Reading an antibody interface on an HPr protein

A single phenylalanine, in a loop just past a glutamine-rich helix, is the only aromatic side chain in the site we are examining. Around it lie acidic residues and the largely polar faces of two helices. The target is an HPr domain-containing protein from Bacillaceae, possibly one domain of a longer chain, and the binder is an antibody Fv. Every structure and binding effect here is a model's informed guess, and none has been measured.

The target sequence: MVLKTIQLNRKSGLDSRAINQLVQVTSQFESDIYLTYNGHKVNCKSIMGVLSLAIPNNAEISLEASGSDDREALKQLIETIETLN

The starting design: VH: DVQLQESGPSLVKPSQTLSLTCSVTGDSIGSSKWSWIRKFPGNRLEYMGFVRSSGRTGYNPSLKSRISITRDTSKNQYYLDLNSVTTEDTATYYCANGLLDYWGQGTLVTVSA VL: DIVLTQSPATLSVTPGNSVSLSCRASQSVGYNLHWYQQKSHESPRLLIKYANLRVSGIPSRFSGSGSGTDFTLSINSVETEDFGMYFCQQSKKDHSTFGGGTKLEIK

Modelled complex:
């Protein structure tokens, strides 16, 4: 299991299009992946789950992955989020 | 950074098994997905198959009776075996990671009597 | 199998002009479509992942668009180092597939 906390910036946050792309990235991995915002934890492979958090720009979020590919999954998710911003 | 290097014979006779090794540095093969791809004369790319971090494999249906992808995590290597080759298997063979953002340099394998 | 059809097969262009390369999938792949460049005697290089996410280190003149079945790679102001083969690849299914390629050549 690996966990990372990241700070989103003010420009492009996690809108519905970005969330859809992020979820498609997560679906390439076998690990269980969770996103936490403001104490609420959701399945990062669920578009509706992530949308329900209503994550604002400049939010602090935590990503957690657990499984045999958890380190690569977390690396790719962080790179994806950085590219979307 | 992740680096991949193919090794194996450059010439294989028809009906034999083509065996290639991919040596990986900069990442653990046990924690990632790893792939084999080949490029035929005429610039056509074919995805051959993969081995996942769980050890699960997936193969191109056109190759599934002849192909085996295995790994040795202690050597940080994974392998391609392609059985019963014909001249149509002449190609440049690449190993690559699961996202295909890191590729080996490729190795030309000629199948000829 | 998901078939990827790339068009045109060959594009002749004068450096400085802009081009668009097409990739059409036989069924929806969502955003699971990636673009590669392969120059002579080199391994393929990933340019765009997940339809429109440019890989770090790839020049900003490269951009991708589309989703579902219809995808475009755009190169604004083609430079001489851009000539070579371009492939699309889908990762929607375990059996990944490549398009037939577009050759970008000097006019």
């Amino acid at each position: 299991m690996v966990l990372k906390t990241i700070q989103l910036n003010r420009k492009s946050g996690l809108d519905s299009r970005a969330i859809n792309q992020l979820v498609q990235v997560t679906s390439q991995f076998e690990s269980d992946i969770y996103l936490t915002y403001n104490g609420h934890k959701v399945n990062c492979k669920s578009i509706m789950g992530v949308l329900s958090l209503a994550i604002p720009n400049n939010a602090e979020i935590s990503l957690e992955a657990s499984g045999s590919d958890d380190r690569e999954a977390l690396k790719q998710l962080i790179e994806t989020i950085e590219t979307l911003n | 950074d992740v680096q991949l290097q193919e090794s194996g014979p450059s010439l294989v006779k028809p009906s034999q098994t083509l065996s290639l090794t991919c040596s990986v540095t900069g990442d653990s093969i046990g924690s990632s997905k790893w792939s084999w791809i080949r490029k035929f004369p005429g610039n056509r790319l074919e995805y051959m198959g993969f081995v996942r971090s769980s050890g699960r494999t997936g193969y191109n249906p056109s190759l599934k009776s002849r192909i085996s992808i295995t790994r040795d995590t202690s050597k940080n290597q994974y392998y391609l075996d392609l059985n019963s080759v014909t001249t149509e298997d002449t190609a440049t063979y690449y190993c690559a990671n699961g996202l295909l953002d890191y590729w080996g340099q490729g190795t030309l394998v000629t199948v000829s009597a | 199998d998901i078939v990827l059809t790339q068009s045109p097969a060959t594009l002749s262009v004068t450096p400085g002009n802009s081009v668009s390369l097409s990739c059409r999938a036989s069924q929806s792949v969502g955003y699971n479509l990636h673009w590669y460049q392969q120059k002579s005697h080199e391994s393929p290089r990933l340019l765009i992942k997940y339809a429109n996410l440019r890989v770090s280190g790839i020049p900003s003149r490269f951009s991708g668009s589309g989703s579902g079945t219809d995808f475009t790679l755009s190169i604004n102001s083609v430079e001489t180092e851009d000539f070579g083969m371009y492939f699309c690849q889908q990762s929607k299914k375990d059996h990944s597939t490549f398009g037939g390629g577009t050759k970008l050549e000097i006019k």

Numbering runs sequentially along each chain, without an antibody numbering scheme. Binder residues carry HC for the heavy chain or LC for the light chain; all others belong to the target. At the outset, the HC faces the loop residues Glu30, Ser68 and Asp69, while the LC lies across the helices, from Asn20 to Gln28 and at Glu79 and Thr83. Each variant is compared with the baseline, meaning the best design so far.

LC Val29, in CDR-L1, only grazes Gln24. Does swapping LC valine 29 to arginine make the binder stick better? No, predicted binding is much worse. The variant finds no convincing placement on the target, so there are no new contacts to read. A valine here may serve to support its own loop, a job that a long, charged side chain would do poorly.

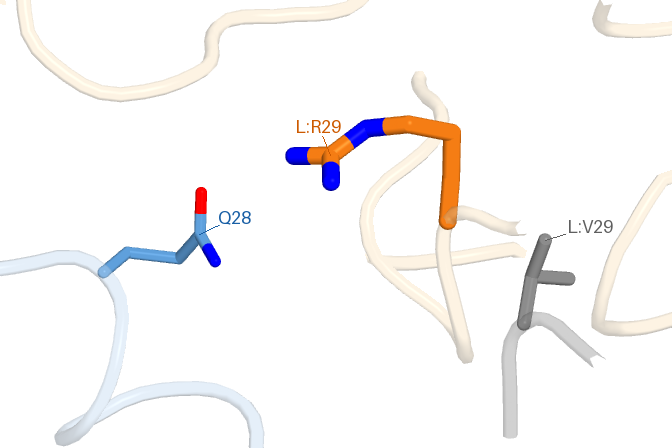
LC valine 29 to arginine near target Gln28, with the old side chain gray, the new one orange and target residues blue. In every panel, a dashed line is a polar contact in that particular model; only those that persist from model to model count as bonds in the text.

HC Ser32, in CDR-H1, makes only glancing contact with Glu72. Does HC serine 32 to tyrosine impair binding? No, it improves predicted binding, and this variant becomes the baseline. The tyrosine packs against Phe29, Asp69 and Glu72 and hydrogen bonds to the Gln28 backbone, while HC Arg52 gains salt bridges to Glu30 and Asp69. The ring probably fills space that serine leaves empty, with a hydroxyl suited to the polar surroundings.

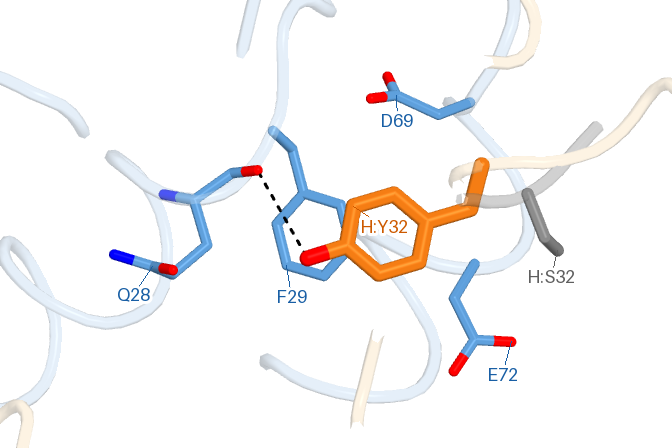
HC serine 32 to tyrosine, with target Gln28, Phe29, Asp69 and Glu72.

LC Tyr50, in CDR-L2, rests on Val25 and Gln28 and makes a backbone hydrogen bond to Gln21. Were the binder to carry LC tyrosine 50 to tryptophan, how would it fare? Likely better than the baseline, so we keep the swap. The tryptophan has the same partners, and the contacts alone do not explain the gain. Its broader ring may cover this face of the helix more fully.

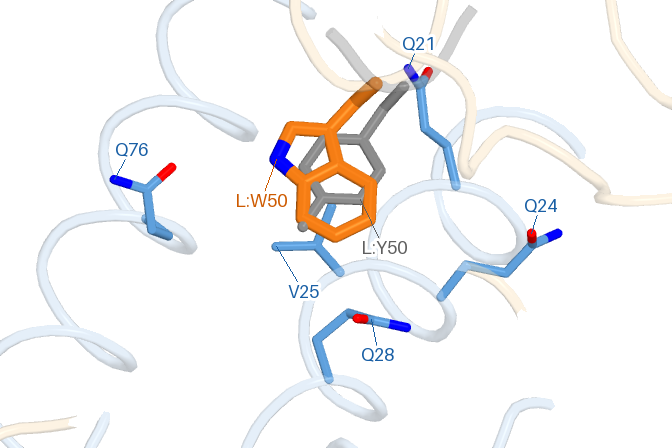
LC tyrosine 50 to tryptophan, with target Gln21, Gln24, Val25, Gln28 and Gln76.

LC Lys49 is a framework residue that hydrogen bonds to Gln76 and forms a salt bridge with Glu79. Before anyone orders LC lysine 49 to arginine, should we expect it to hurt? Yes, predicted binding suffers badly. Arginine keeps the bond to Gln76 but loses the salt bridge. The charge is unchanged, so the trouble is presumably geometric: the longer side chain, with its flat, wide tip, may not fit where lysine meets the carboxylate.

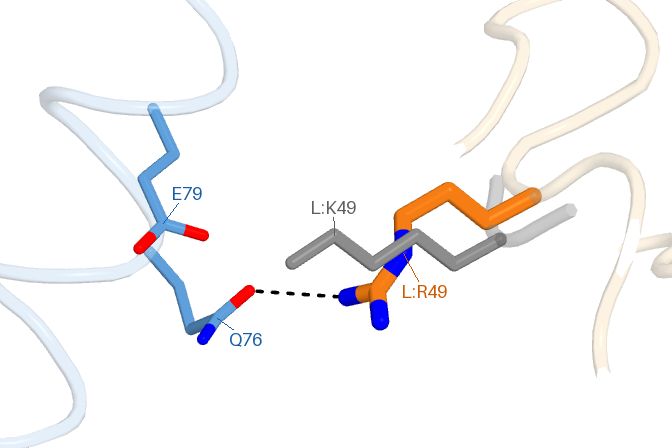
LC lysine 49 to arginine, with target Gln76 and Glu79.

HC Arg56, in CDR-H2, forms a salt bridge with Glu30. What does HC arginine 56 to serine do to affinity? Predicted affinity decreases. Serine hardly reaches Glu30, and HC Arg52 also loses its salt bridge to Asp69. This acidic patch seems to reward a positive charge with enough length to reach it.

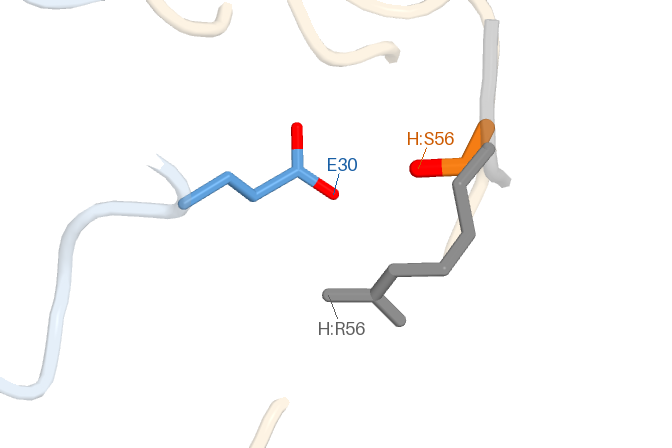
HC arginine 56 to serine, with target Glu30.

HC Arg52, in the same loop, hydrogen bonds to the Gln28 backbone, lies against Glu30, and pairs its charge with Glu30 and Asp69. Suppose I claim that the HC arginine 52 to glycine variant and the baseline bind about equally: true or false? False; the variant is predicted to bind far worse. No reliable bound arrangement emerges. Glycine removes a side chain that ties several parts of the site together, and it may also loosen the loop.

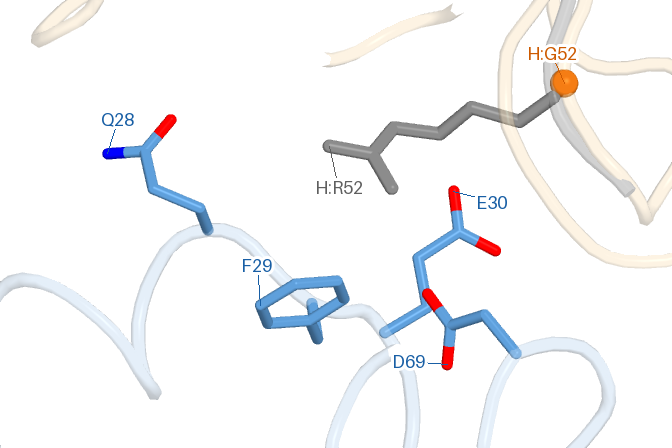
HC arginine 52 to glycine, with target Gln28, Phe29, Glu30 and Asp69.

LC Tyr31, in CDR-L1, lies on Gln21 and Gln24 with a backbone hydrogen bond to Gln24, and LC Ser91, in CDR-L3, has a backbone hydrogen bond to Gln28. Do LC tyrosine 31 to leucine and LC serine 91 to tryptophan together give a better grip? No, modelled binding is much worse. Leucine keeps the tyrosine's contacts, but tryptophan only brushes Gln28. HC Arg52 loses its bond to the Gln28 backbone, HC Ser53 leaves Ser68, and HC Asp101 comes close to the like-charged Glu72. The added bulk may shift the whole Fv, though we cannot assign the loss to either swap alone.

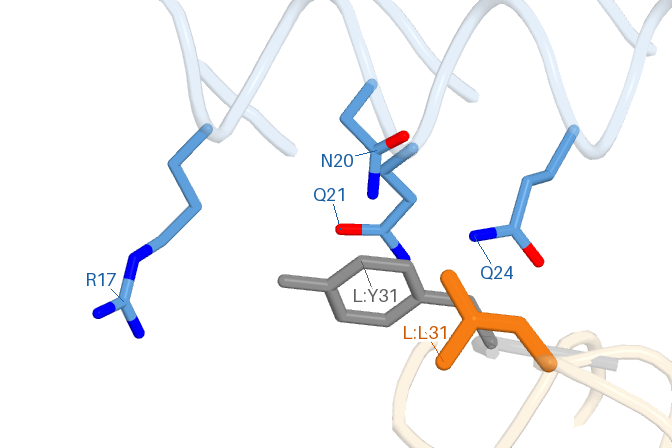
LC tyrosine 31 to leucine, with target Arg17, Asn20, Gln21 and Gln24.

Return to HC Arg52, which links the Gln28 backbone, Glu30 and Asp69. Does HC arginine 52 to lysine impair binding? Yes, predicted binding is impaired. Lysine keeps the packing and salt bridge at Glu30 but loses Gln28 and Asp69. Since the drop is smaller than with glycine, charge and length probably do part of the work, and arginine's branched tip adds the ability to hold several partners at once.

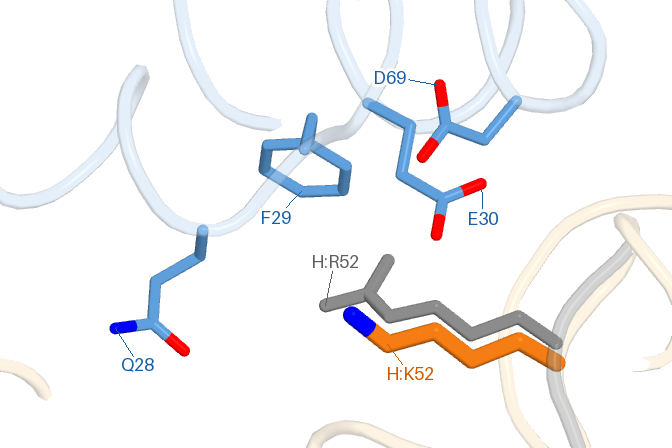
HC arginine 52 to lysine, with target Gln28, Phe29, Glu30 and Asp69.

HC Ser54, also in CDR-H2, hydrogen bonds to Glu30. How would a binder with HC serine 54 to glutamine fare? Likely far worse than the baseline. Glutamine makes no lasting contact with the target, HC Arg52 lets go of the Gln28 backbone, and HC Ser53 no longer packs on Ser68. The loop apparently sits so close to Glu30 that a short hydrogen-bond donor fits and a longer one overshoots.

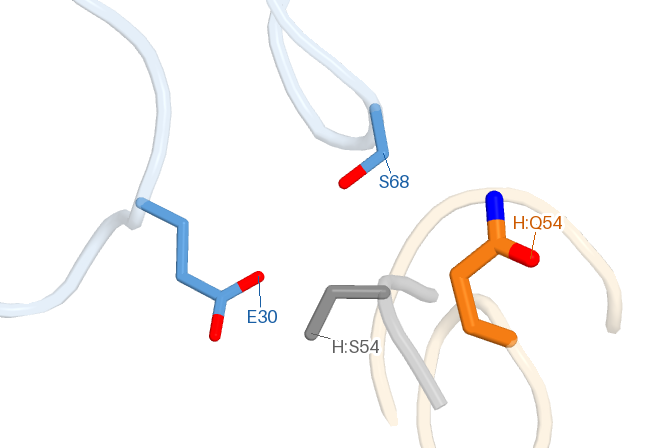
HC serine 54 to glutamine, with target Glu30 and Ser68.

HC Ser31 skims Ser68 and Asp69, while its neighbour HC Tyr32 packs on Phe29, Asp69 and Glu72. Would it hurt to combine HC serine 31 to threonine with HC tyrosine 32 to isoleucine? Yes, computed binding suffers heavily. Threonine holds no steady contact, and isoleucine keeps Asp69 and Glu72 but misses Phe29. A new hydrogen bond from HC Ser53 to the Ser68 backbone does not compensate. Losing the aromatic contact is a plausible cause, but the threonine may contribute too.

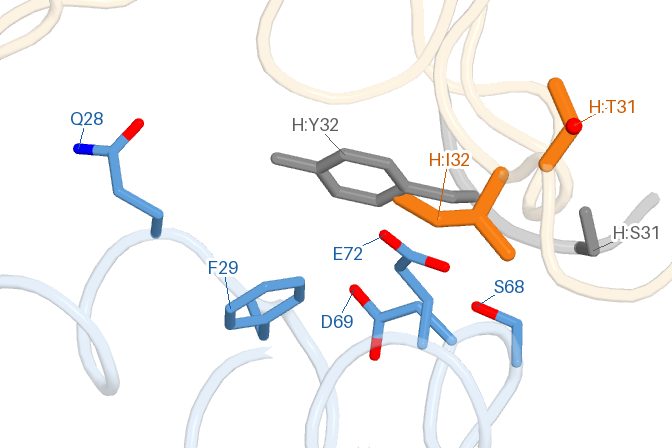
HC tyrosine 32 to isoleucine and HC serine 31 to threonine, with target Gln28, Phe29, Ser68, Asp69 and Glu72.

Consider LC Lys49 again, bonded to Gln76 and Glu79. What is the effect of LC lysine 49 to tyrosine? Predicted affinity falls sharply. The model cannot place this variant on the target with confidence. Tyrosine offers Glu79 no counter-charge, and together with the arginine result, this suggests that the position needs both lysine's charge and its slim shape.

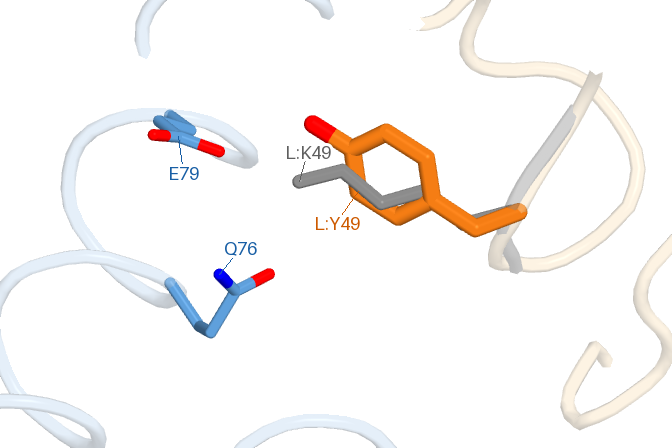
LC lysine 49 to tyrosine, with the variant laid onto the earlier design's pose beside target Gln76 and Glu79.

HC Ser53, in CDR-H2, touches Ser68 and hydrogen bonds to it. True or false: HC serine 53 to lysine leaves binding about the same? False; the variant is predicted to bind better, and it becomes the baseline. Lysine trades Ser68 for a salt bridge with Glu72. HC Ile29 now packs on Lys75 and Gln76, and LC Trp50 on Gln24, while HC Leu99 and LC Lys49 lose their contacts with Gln76 and LC Asn32 its bond to Gln28. Extra positive charge probably suits this acidic region, although the wider rearrangement may also matter.

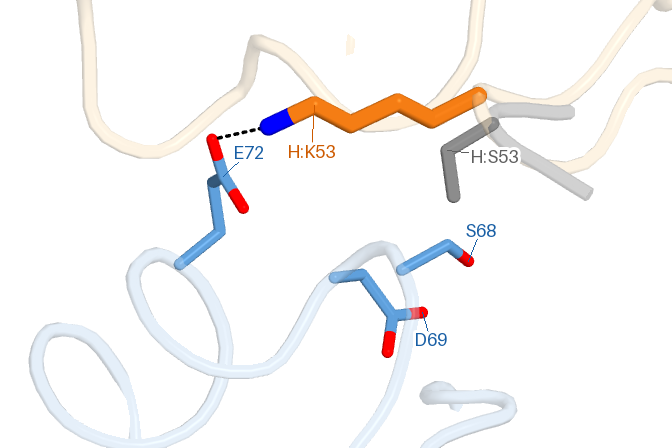
HC serine 53 to lysine, with target Ser68, Asp69 and Glu72.

Now HC Lys53 pairs with Glu72, and LC Asn32, in CDR-L1, hydrogen bonds to Gln24. Does the binder hold on better with HC lysine 53 to arginine and LC asparagine 32 to leucine? Yes, predicted binding improves, and both swaps enter the baseline. Arginine packs on Ser68 without the Glu72 salt bridge, and leucine lies against Gln24 and Gln28. LC Lys49 regains Gln76, LC Leu53 reaches Thr80, and HC Asp27 moves away from the like-charged Glu72, though HC Ile29 leaves Lys75 and Gln76. Glutamines offer methylene groups for a leucine to rest on, and easing the repulsion may help, but neither swap can take the credit alone.

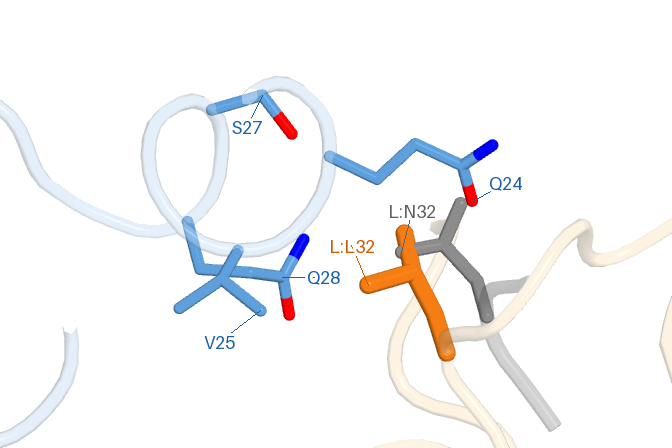
LC asparagine 32 to leucine, with target Gln24, Val25, Ser27 and Gln28.

In this baseline, LC Tyr31 hydrogen bonds to Arg17, besides packing on Gln21 and Gln24 and making its backbone bond to Gln24. Does LC tyrosine 31 to glutamate impair binding? Yes, modelled binding is weaker. Glutamate keeps those glutamine contacts and adds a hydrogen bond to Gln21, but loses Arg17 despite its opposite charge. The tyrosine's reach and broad ring seem to be worth more here than a negative charge.

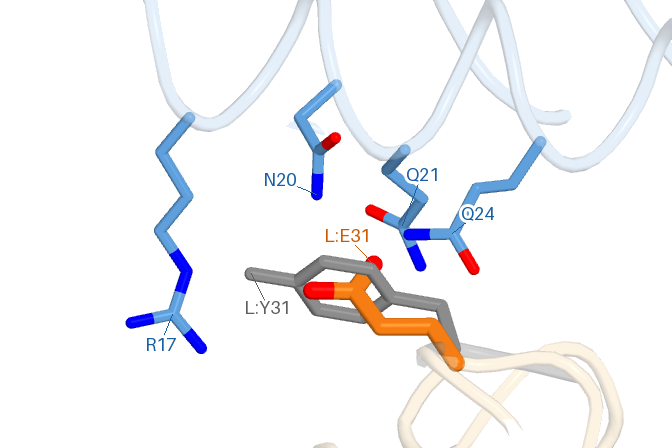
LC tyrosine 31 to glutamate, with target Arg17, Asn20, Gln21 and Gln24.

HC Gly30, in CDR-H1, scarcely meets Glu72. LC Trp50 covers Val25 and Gln28, keeps its backbone bond to Gln21, and by now also hydrogen bonds to Gln76. How would HC glycine 30 to tyrosine with LC tryptophan 50 to asparagine compare with the baseline? Likely much worse. The tyrosine still only grazes Glu72, and asparagine retains Gln21 and Val25 but loses Gln28 and Gln76. LC Ser91 also loses its backbone bond to Gln28, and HC Asp101 approaches Glu72. Removing the large ring plausibly costs coverage, though replacing glycine could separately strain its loop.

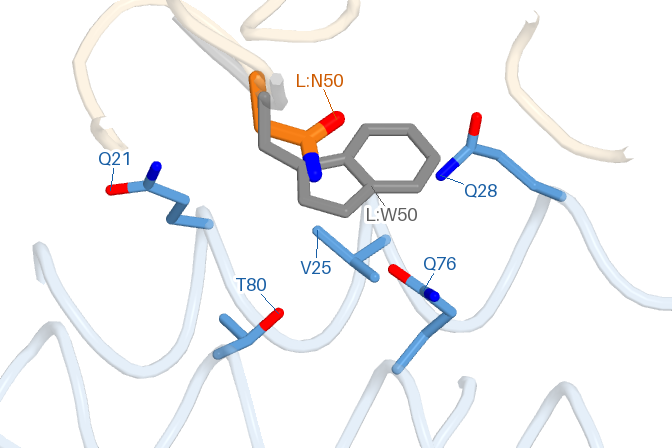
LC tryptophan 50 to asparagine, with target Gln21, Val25, Gln28, Gln76 and Thr80.

HC Ser31 now lies at the fringe of Glu72. Should we expect HC serine 31 to lysine to hurt? Yes, predicted binding suffers greatly. Lysine forms no salt bridge and merely brushes Ser68. HC Leu99 gains contact with Phe29, but HC Arg52 loses the Gln28 backbone and HC Ser54 loses Glu30. A larger residue here may disturb the seating of CDR-H2, which would also fit the earlier variant containing threonine.

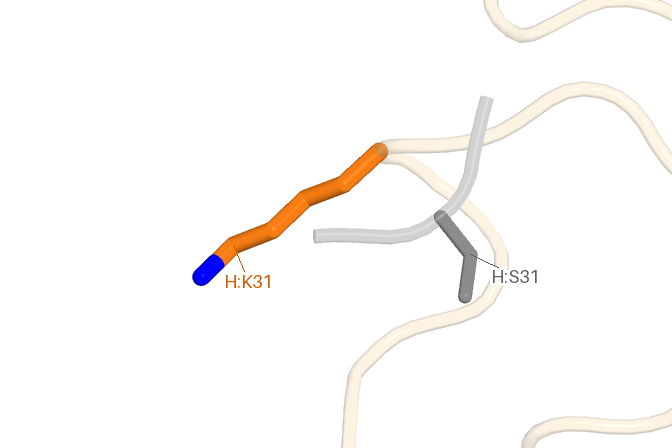
HC serine 31 to lysine, with the old binder laid onto the new pose and no target residue close enough to draw.

The best design overall carries four swaps: HC serine 32 to tyrosine, HC serine 53 to arginine, LC asparagine 32 to leucine and LC tyrosine 50 to tryptophan. It is predicted to bind far better than the starting design, and its interface is modelled with confidence.

Its sequence: VH: DVQLQESGPSLVKPSQTLSLTCSVTGDSIGSYKWSWIRKFPGNRLEYMGFVRRSGRTGYNPSLKSRISITRDTSKNQYYLDLNSVTTEDTATYYCANGLLDYWGQGTLVTVSA VL: DIVLTQSPATLSVTPGNSVSLSCRASQSVGYLLHWYQQKSHESPRLLIKWANLRVSGIPSRFSGSGSGTDFTLSINSVETEDFGMYFCQQSKKDHSTFGGGTKLEIK

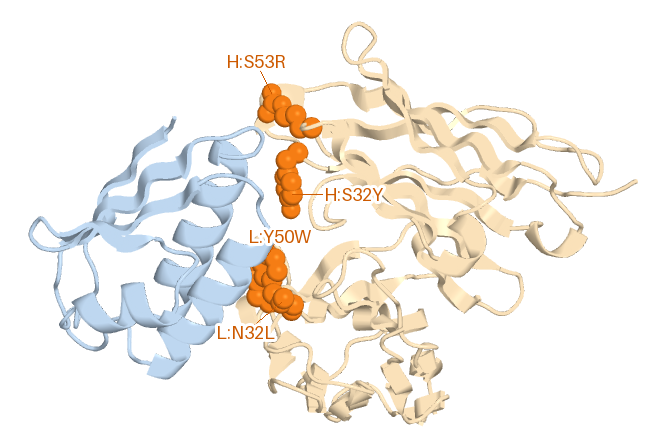
The whole final complex, with the target pale blue, the binder pale orange and the side chains that differ from the start as orange spheres.

So what does this target want from a binder? At the acidic loops, the predictions favor well-placed positive charge: arginine at HC 52 spanning the Gln28 backbone, Glu30 and Asp69, arginine at HC 56 for Glu30, and a long basic side chain at HC 53. They also favor a short serine at HC 54 to bond with Glu30, and tyrosine at HC 32 to reach Phe29.

Along the helices, the predictions favor broad rings, with tryptophan at LC 50 over Val25 and Gln28, and tyrosine at LC 31 over Gln21 and Gln24. Leucine at LC 32 fits beside them, though it is tested only alongside another swap. LC 49 does best as lysine, facing Gln76 and Glu79.

The predictions argue against long side chains at HC 31, HC 54 and LC 29, and probably against bringing acidic residues near Glu72. They also warn against treating lysine and arginine as interchangeable, since a charge seems most useful here when its side chain has the shape to meet its partner.